Single changes to an antibody Fv modelled against a DUF2867 domain-containing protein

The target was a DUF2867 domain-containing protein from Alphaproteobacteria: MSKVQVLQRPPRKAQILGPVETLSYFDVRALPISRDLTAMQAWNIVMSRPLPGLALAFKIRDAVSSLFGVKKIGGFARSSGKEPVVGEKLDFFLIEGVSQDALILTERDRHLDVMTSITTTDGFLAITSSVVTHNLFGKLYMIPVGIAHKVIVTLMLARVSIALNTPSETLPSR

The starting heavy and light chains, each numbered sequentially, were: VH: EVQLQQSGPELVKPGASVKISCKASGYTSTRSYMNWMKQSPEKSLEWIGEIYPSDGETTDNQKFKAKATLTVDKSSSTAYMQLKSLTSEDSAVYYCARIQLRYWGQGTSVTVSS VL: DIVLTQSPASLAVSLGQRATISCRASESLTGSQPKSLQWYQQKPGQPPKVLIYAATELESGVPARFSGSGSGTDFSLNIHPVEEDDIAMYFCQQLDNFPFTFGGGTKLEIK

Co-folded model of the target and the binder:
């Protein structure tokens, strides 16, 4: 069974908001995959199987964040069948880049900028996350959020591993 | 799953050029780098370079920059390595490999006759 | 260039015993790939076969008697118990920095 692994540098084809030393938050978690997946297929697999209790965690996070003027996430929505287009939204993210091997998503507000790169190169599904904060509130906000983010991404990737190894279920192989 | 089929053995004269092919079959993917290696008799493996099929970008080992040129034909899922100005020191088995060098071709023997 | 030094160059081991092959890198391996060291087995007339990727991860279809360990500059391949099918050359390789480099190899024989 493949394990989720932590990387120290961004994978090739991933994007981050700037040099690692300038980021307020940087994290890379990767999962070996045995099938040939596009980045969008990988995103759809991740988002089609919401974590138990994650919707509640997002509601709590959004309620706290609205008190401090941070944009709400609102939870997942499954995107099925849509072709990704740069400049359009995927859930609450802006699509800044899309190819078969990379999906680059951003959300920006006055407190912080977030970039998430999903890559499926070289037999690995990797989620690369970077954050730049704009003020003290953003910096303090990221301390607990960063810890939670690492846990959430690890669990999401672990569920992708299970979905890929479940025989004869739905397989987005194209 | 992924299989890499290399072109057959080459017997060539000094000064000539040779072009080795490496075709992916089974699952066809452009989402990994195609790597090339040289294995001389009695020597360890040497990495020549890599090419990314979807954009053609290469990273070359400086030792082989003047010797080897890497190209790819996306429509046929075939990568190529051209070796030029061959000498007896270029006699070796050449391998292609993908997905962090976890899937290797069968090798192509190049013999440069003196 | 990162130099990988394997030891020993040759190893003779009795069936059922443990074989340990060492690989030392001239620089610490800290990478954009999971623990960027791999181990290969190569038999005569064949391409190298990956045994261990990401320093410690067993490749699919490789027997569990193979294991990898180590980090930073010091890495090991263990074979326990050694079987007759294990007679081969073994190589380590780093994927941490360009150019990618290989160890000099270790020949494993049965006493």
């Amino acid at each position: 069974m493949s394990k989720v692994q932590v990387l120290q540098r961004p994978p090739r084809k991933a994007q981050i908001l700037g040099p690692v030393e300038t980021l307020s938050y940087f994290d890379v978690r990767a999962l070996p995959i045995s099938r040939d997946l596009t980045a969008m297929q990988a995103w759809n697999i991740v988002m089609s199987r919401p974590l138990p209790g994650l919707a509640l965690a997002f509601k709590i996070r959004d309620a706290v964040s609205s008190l401090f003027g941070v944009k709400k996430i609102g939870g997942f929505a499954r995107s099925s069948g849509k072709e990704p287009v740069v400049g359009e939204k995927l859930d609450f993210f802006l699509i800044e880049g899309v190819s078969q091997d990379a999906l680059i998503l951003t959300e920006r507000d006055r407190h912080l900028d977030v970039m998430t790169s999903i890559t499926t190169t070289d037999g690995f599904l990797a989620i690369t996350s970077s954050v730049v904060t704009h003020n003290l509130f953003g910096k303090l906000y990221m301390i607990p959020v960063g810890i939670a983010h690492k846990v959430i991404v690890t669990l999401m990737l672990a569920r992708v591993s299970i979905a890929l190894n479940t025989p004869s279920e739905t397989l987005p192989s194209r | 799953e992924v299989q890499l089929q290399q072109s057959g053995p080459e017997l060539v004269k000094p000064g000539a050029s040779v072009k080795i092919s490496c075709k992916a079959s089974g699952y066809t993917s452009t989402r990994s780098y195609m790597n090339w290696m040289k294995q001389s008799p009695e020597k360890s493996l040497e990495w020549i370079g890599e090419i990314y099929p979807s954009d053609g970008e290469t990273t070359d080992n400086q030792k082989f920059k003047a010797k080897a040129t890497l190209t790819v034909d996306k429509s046929s899922s075939t990568a190529y390595m051209q070796l030029k100005s061959l000498t007896s020191e270029d006699s070796a088995v050449y391998y292609c490999a993908r997905i962090q060098l976890r899937y290797w071709g069968q090798g192509t023997s190049v013999t440069v006759s003196s | 260039d990162i130099v990988l030094t394997q030891s020993p160059a040759s190893l003779a081991v009795s069936l059922g015993q443990r074989a340990t092959i060492s690989c030392r890198a001239s620089e610490s391996l800290t990478g954009s790939q999971p623990k960027s060291l791999q181990w290969y087995q190569q038999k005569p007339g064949q391409p190298p076969k990956v045994l261990i990727y990401a320093a410690t991860e067993l490749e699919s279809g490789v027997p569990a008697r193979f294991s990898g360990s180590g980090s930073g500059t010091d890495f090991s391949l263990n074979i326990h118990p050694v079987e007759e099918d294990d007679i081969a050359m073994y190589f380590c390789q780093q994927l941490d920095n360009f150019p990618f480099t290989f160890g000099g190899g270790t020949k494993l024989e049965i006493k």

All structures and binding effects described here, however plausible, were computed rather than measured.

In step 1, there was reason to expect that heavy R31->Y weakened binding. The arginine had formed a salt bridge with target D36, hydrogen bonded to target L37, Q100 and D122, and lain against target L37, T38 and D101. The variant could not be placed reliably, plausibly because a rigid, uncharged ring suited this acidic site poorly.

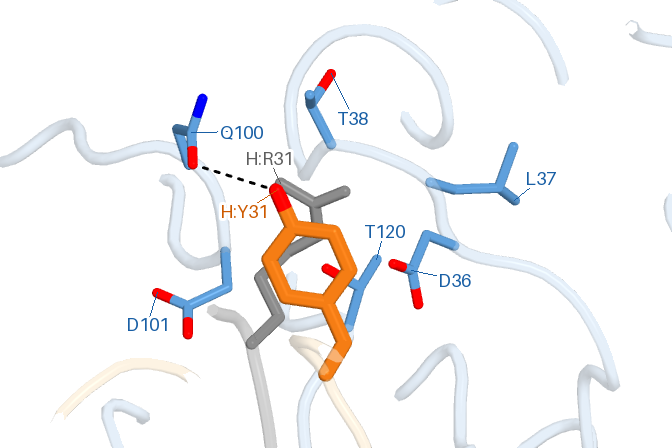
Heavy R31->Y, with the old side chain gray, the new one orange and target residues, including D36, Q100 and D101, blue. Here and below, any dashes link polar atoms that lie close in one sampled model; the text goes by what most predictions agree on, which may be fewer bonds.

In step 2, the predicted effect of light Q33->G was an increase in binding. The glutamine had only grazed target L7, R12 and F124, and the glycine, in a shifted pose, grazed target Q8, V20 and F26. Heavy Y27 gained packing and a hydrogen bond at target G123, and heavy R31 switched its hydrogen bond with target Q100 to that residue's backbone. Removing the side chain may have let the Fv settle differently. This variant became the parent sequence.

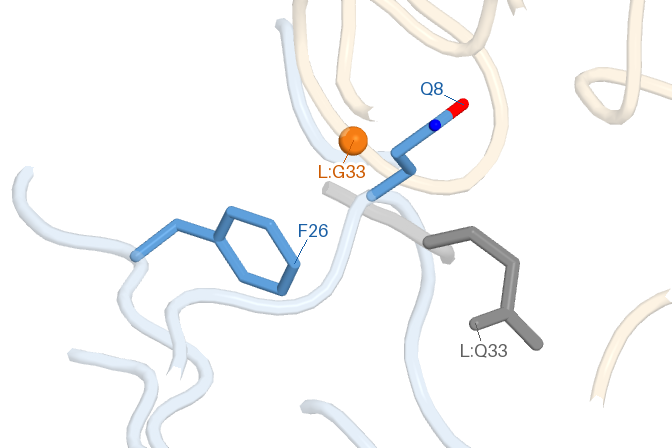
Light Q33->G near target Q8 and F26, with the old binder laid onto the new pose.

In step 3, the modelled outcome for heavy I99->N was a large loss of binding relative to the parent sequence. The isoleucine, in CDR-H3, had rested against target F124, whereas the variant had no dependable pose. A polar amide was probably a poor substitute for a branched hydrocarbon beside an aromatic ring.

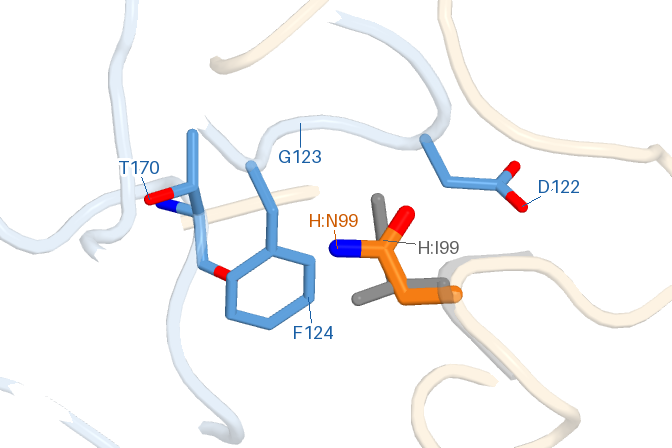
Heavy I99->N near target D122, G123 and F124, with the variant laid onto the earlier pose.

In step 4, the binder bearing heavy Q100->L was predicted to engage the target less tightly than the parent sequence did. This glutamine had only brushed target L7, and the variant's position was uncertain. So faint a contact did not explain the loss, although leucine lacked the amide's capacity for hydrogen bonding.

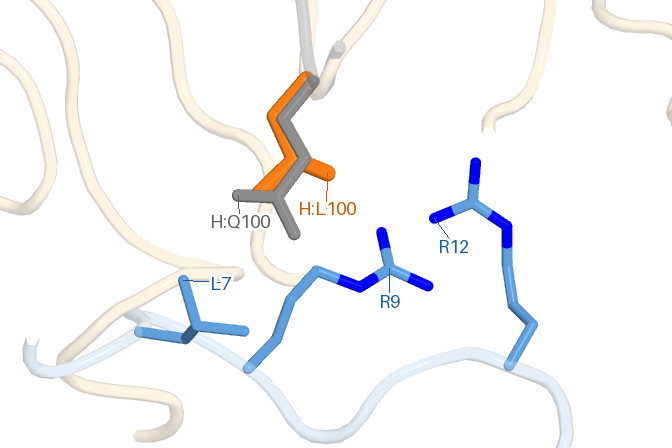
Heavy Q100->L near target L7, R9 and R12, with the variant laid onto the earlier pose.

In step 5, heavy Y27->G was expected to strengthen binding. The tyrosine had lain against target G123 and hydrogen bonded to its backbone, while the glycine merely skimmed target S34. Heavy S29 lost a hydrogen bond to target D36 and heavy S32 lost its hold on target D122, but light L95 gained packing on target Q8. The contacts did not readily explain the gain, which may have reflected a freer CDR-H1. The change was carried forward.

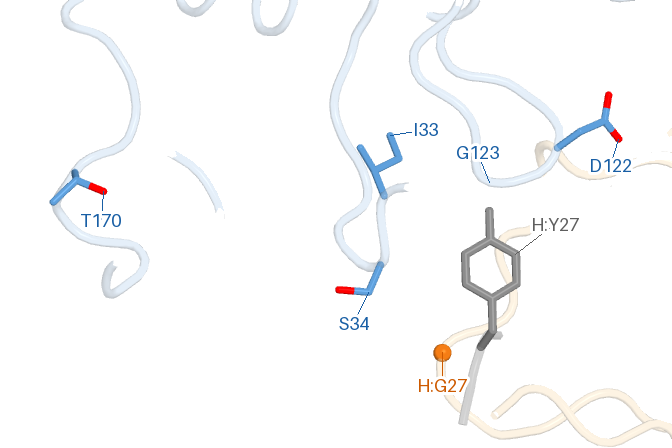
Heavy Y27->G near target I33, S34, D122 and G123.

In step 6, the computed effect of light D96->E was a large decrease in binding. The aspartate, in CDR-L3, had been in marginal contact with target R9, and the glutamate kept no lasting contact. Hydrogen bonds from heavy R31 and light S36 to the backbones of target T120 and Q8, respectively, also disappeared. Since the charge was unchanged, the extra methylene was the likely cause.

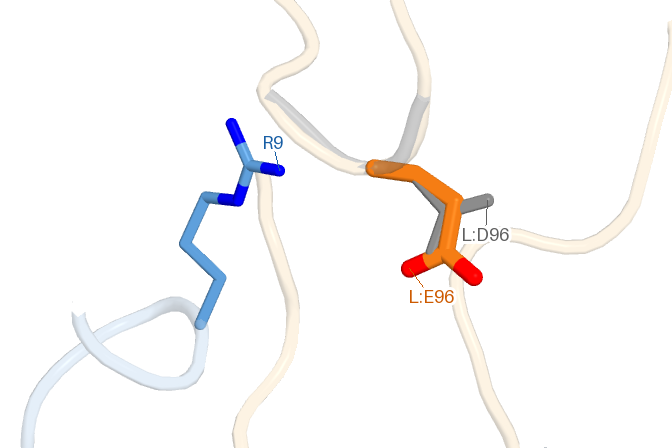
Light D96->E beside target R9.

In step 7, heavy I99->N, now in the parent sequence with both glycines, gave a large predicted loss. The isoleucine had grazed target Q8, and the asparagine instead grazed target D122. As the pose shifted, heavy R31 gave up its salt bridge with target D101 and its hydrogen bonds to target T120, gaining packing on target T38 and D101. Position 99 thus seemed to matter beyond its own contacts.

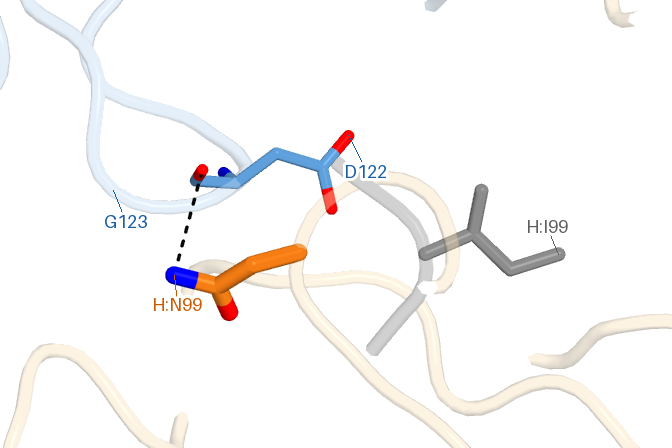
Heavy I99->N near target D122 and G123, with the old binder laid onto the new pose.

In step 8, the binder bearing light Q38->F was modelled as binding less tightly than the parent sequence. The glutamine had packed against and hydrogen bonded to target Q8, whereas phenylalanine, which has no amide to offer, made no persistent contact. The pose moved and heavy R31 traded polar contacts for packing as in step 7. A new hydrogen bond from heavy S32 to target D122 apparently did not compensate.

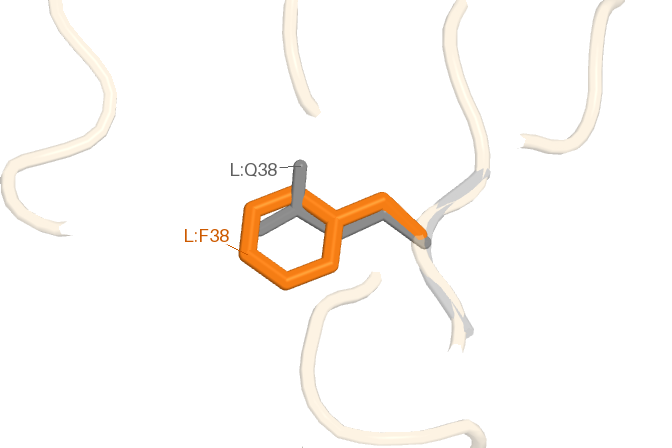
Light Q38->F, with the old binder laid onto the new pose and no target residue close enough to draw.

In step 9, there was reason to expect stronger binding from heavy T30->N. Neither residue touched the target consistently. Elsewhere, heavy S32 regained packing on target D122 and the heavy I99 backbone formed a hydrogen bond with target Q8, while heavy R31 lost its bond to the target T120 backbone. The benefit was presumably indirect, perhaps through the shape of CDR-H1. The change joined the parent sequence.

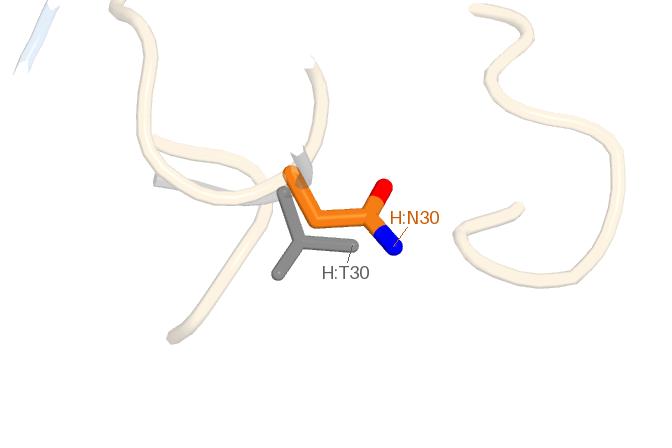
Heavy T30->N, with no target residue close enough to draw.

In step 10, the predicted effect of light D96->E on the new parent sequence was a decrease in binding. Both acids only just reached target R9. However, hydrogen bonds from heavy I99 to target Q8 and from heavy Q100 to the target R9 backbone were lost, as was light T30 packing on target E21. The longer side chain again appeared to disturb neighbouring contacts.

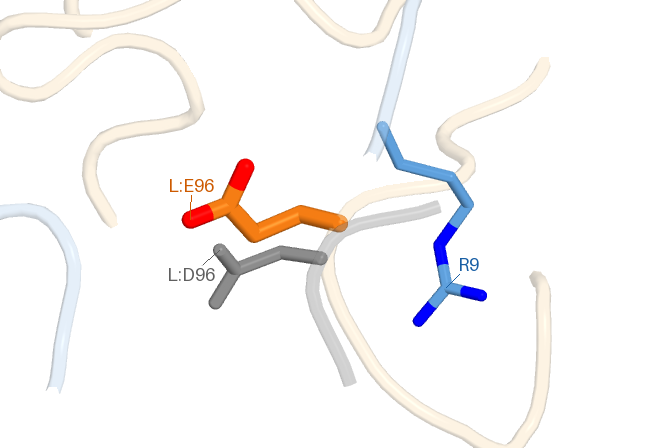
Light D96->E beside target R9.

In step 11, the computed binding outcome for heavy T58->I was essentially a tie with the parent sequence. Neither side chain made steady contact with the target, which may explain why exchanging a hydroxyl for hydrocarbon mattered little. Heavy E57 gained a salt bridge with target K13, but the change was not kept.

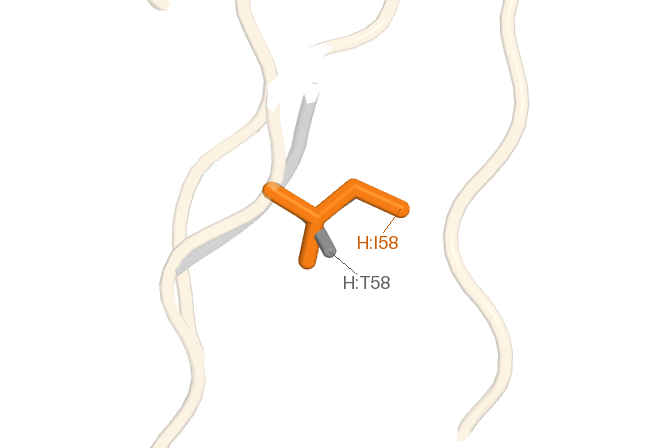
Heavy T58->I, with no target residue close enough to draw.

In step 12, the binder bearing heavy I99->N was predicted to engage the target far less tightly than the parent sequence did. The backbone hydrogen bond from this position to target Q8 vanished and the pose shifted. Heavy T28 left target G123 and heavy R31 lost contacts with target Q100 and T120, despite gains that included a backbone hydrogen bond from light D96 to target R9. Losses in three backgrounds suggested that the hydrophobic isoleucine helped to position CDR-H3.

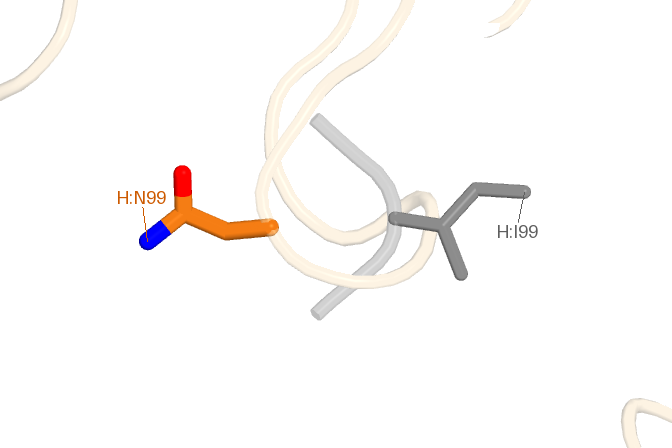
Heavy I99->N, with the old binder laid onto the new pose and no target residue close enough to draw.

In step 13, heavy R102->A was expected to make binding much weaker. The arginine had hydrogen bonded to target Q5, and the short alanine held no contact. In the altered pose, heavy T28 came away from target G123 and heavy R31 exchanged its salt bridge with target D101 for packing. The long polar side chain may therefore have helped to orient the whole Fv.

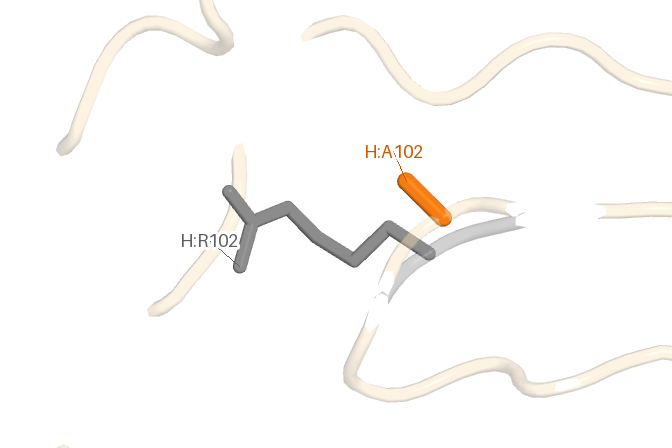
Heavy R102->A, with the old binder laid onto the new pose and no target residue close enough to draw.

In step 14, the modelled effect of heavy Y33->A was a large decrease in binding. The tyrosine had packed against target R12 while its backbone hydrogen bonded to target D122. No reliable pose emerged for the variant. Alanine retains the backbone groups, so the missing ring, a good partner for arginine, was the probable cause.

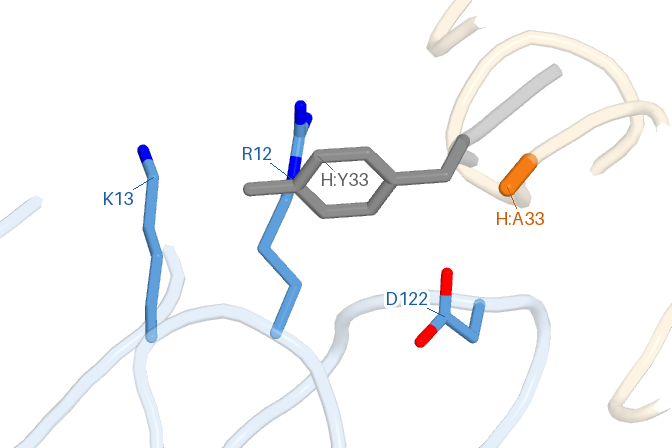
Heavy Y33->A near target R12, K13 and D122.

The best design combined light Q33->G, heavy Y27->G and heavy T30->N. It had a confidently modelled interface and was predicted to bind far better than the starting design.

Its sequences were: VH: EVQLQQSGPELVKPGASVKISCKASGGTSNRSYMNWMKQSPEKSLEWIGEIYPSDGETTDNQKFKAKATLTVDKSSSTAYMQLKSLTSEDSAVYYCARIQLRYWGQGTSVTVSS VL: DIVLTQSPASLAVSLGQRATISCRASESLTGSGPKSLQWYQQKPGQPPKVLIYAATELESGVPARFSGSGSGTDFSLNIHPVEEDDIAMYFCQQLDNFPFTFGGGTKLEIK

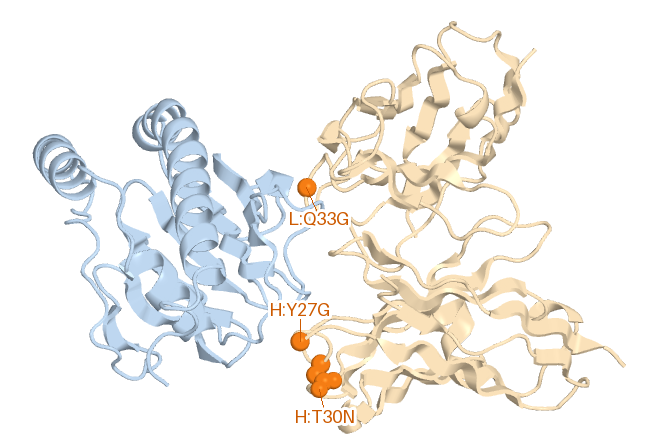
The final complex, with the target pale blue, the binder pale orange and side chains differing from the start as orange spheres.

Overall, the predictions favored arginine at heavy 31, bridging target D36 and D101, and an aromatic ring at heavy 33 against target R12. Heavy E50 and D55 paired with target R12 and K13, and heavy Y52 lay against target K13, D101 and T121, although these were never varied. Along target Q5 to R9, the models preferred hydrogen-bonding side chains at heavy R102, heavy Q100 and light Q38, together with the hydrophobic heavy I99 and the shorter acid at light D96.

The favorable changes appeared to act indirectly, through glycine at light 33 and heavy 27 and asparagine at heavy 30. The predictions argued against replacing the polar partners with hydrophobic or aromatic residues, truncating heavy Y33 or R102, putting asparagine at heavy 99, or lengthening light D96.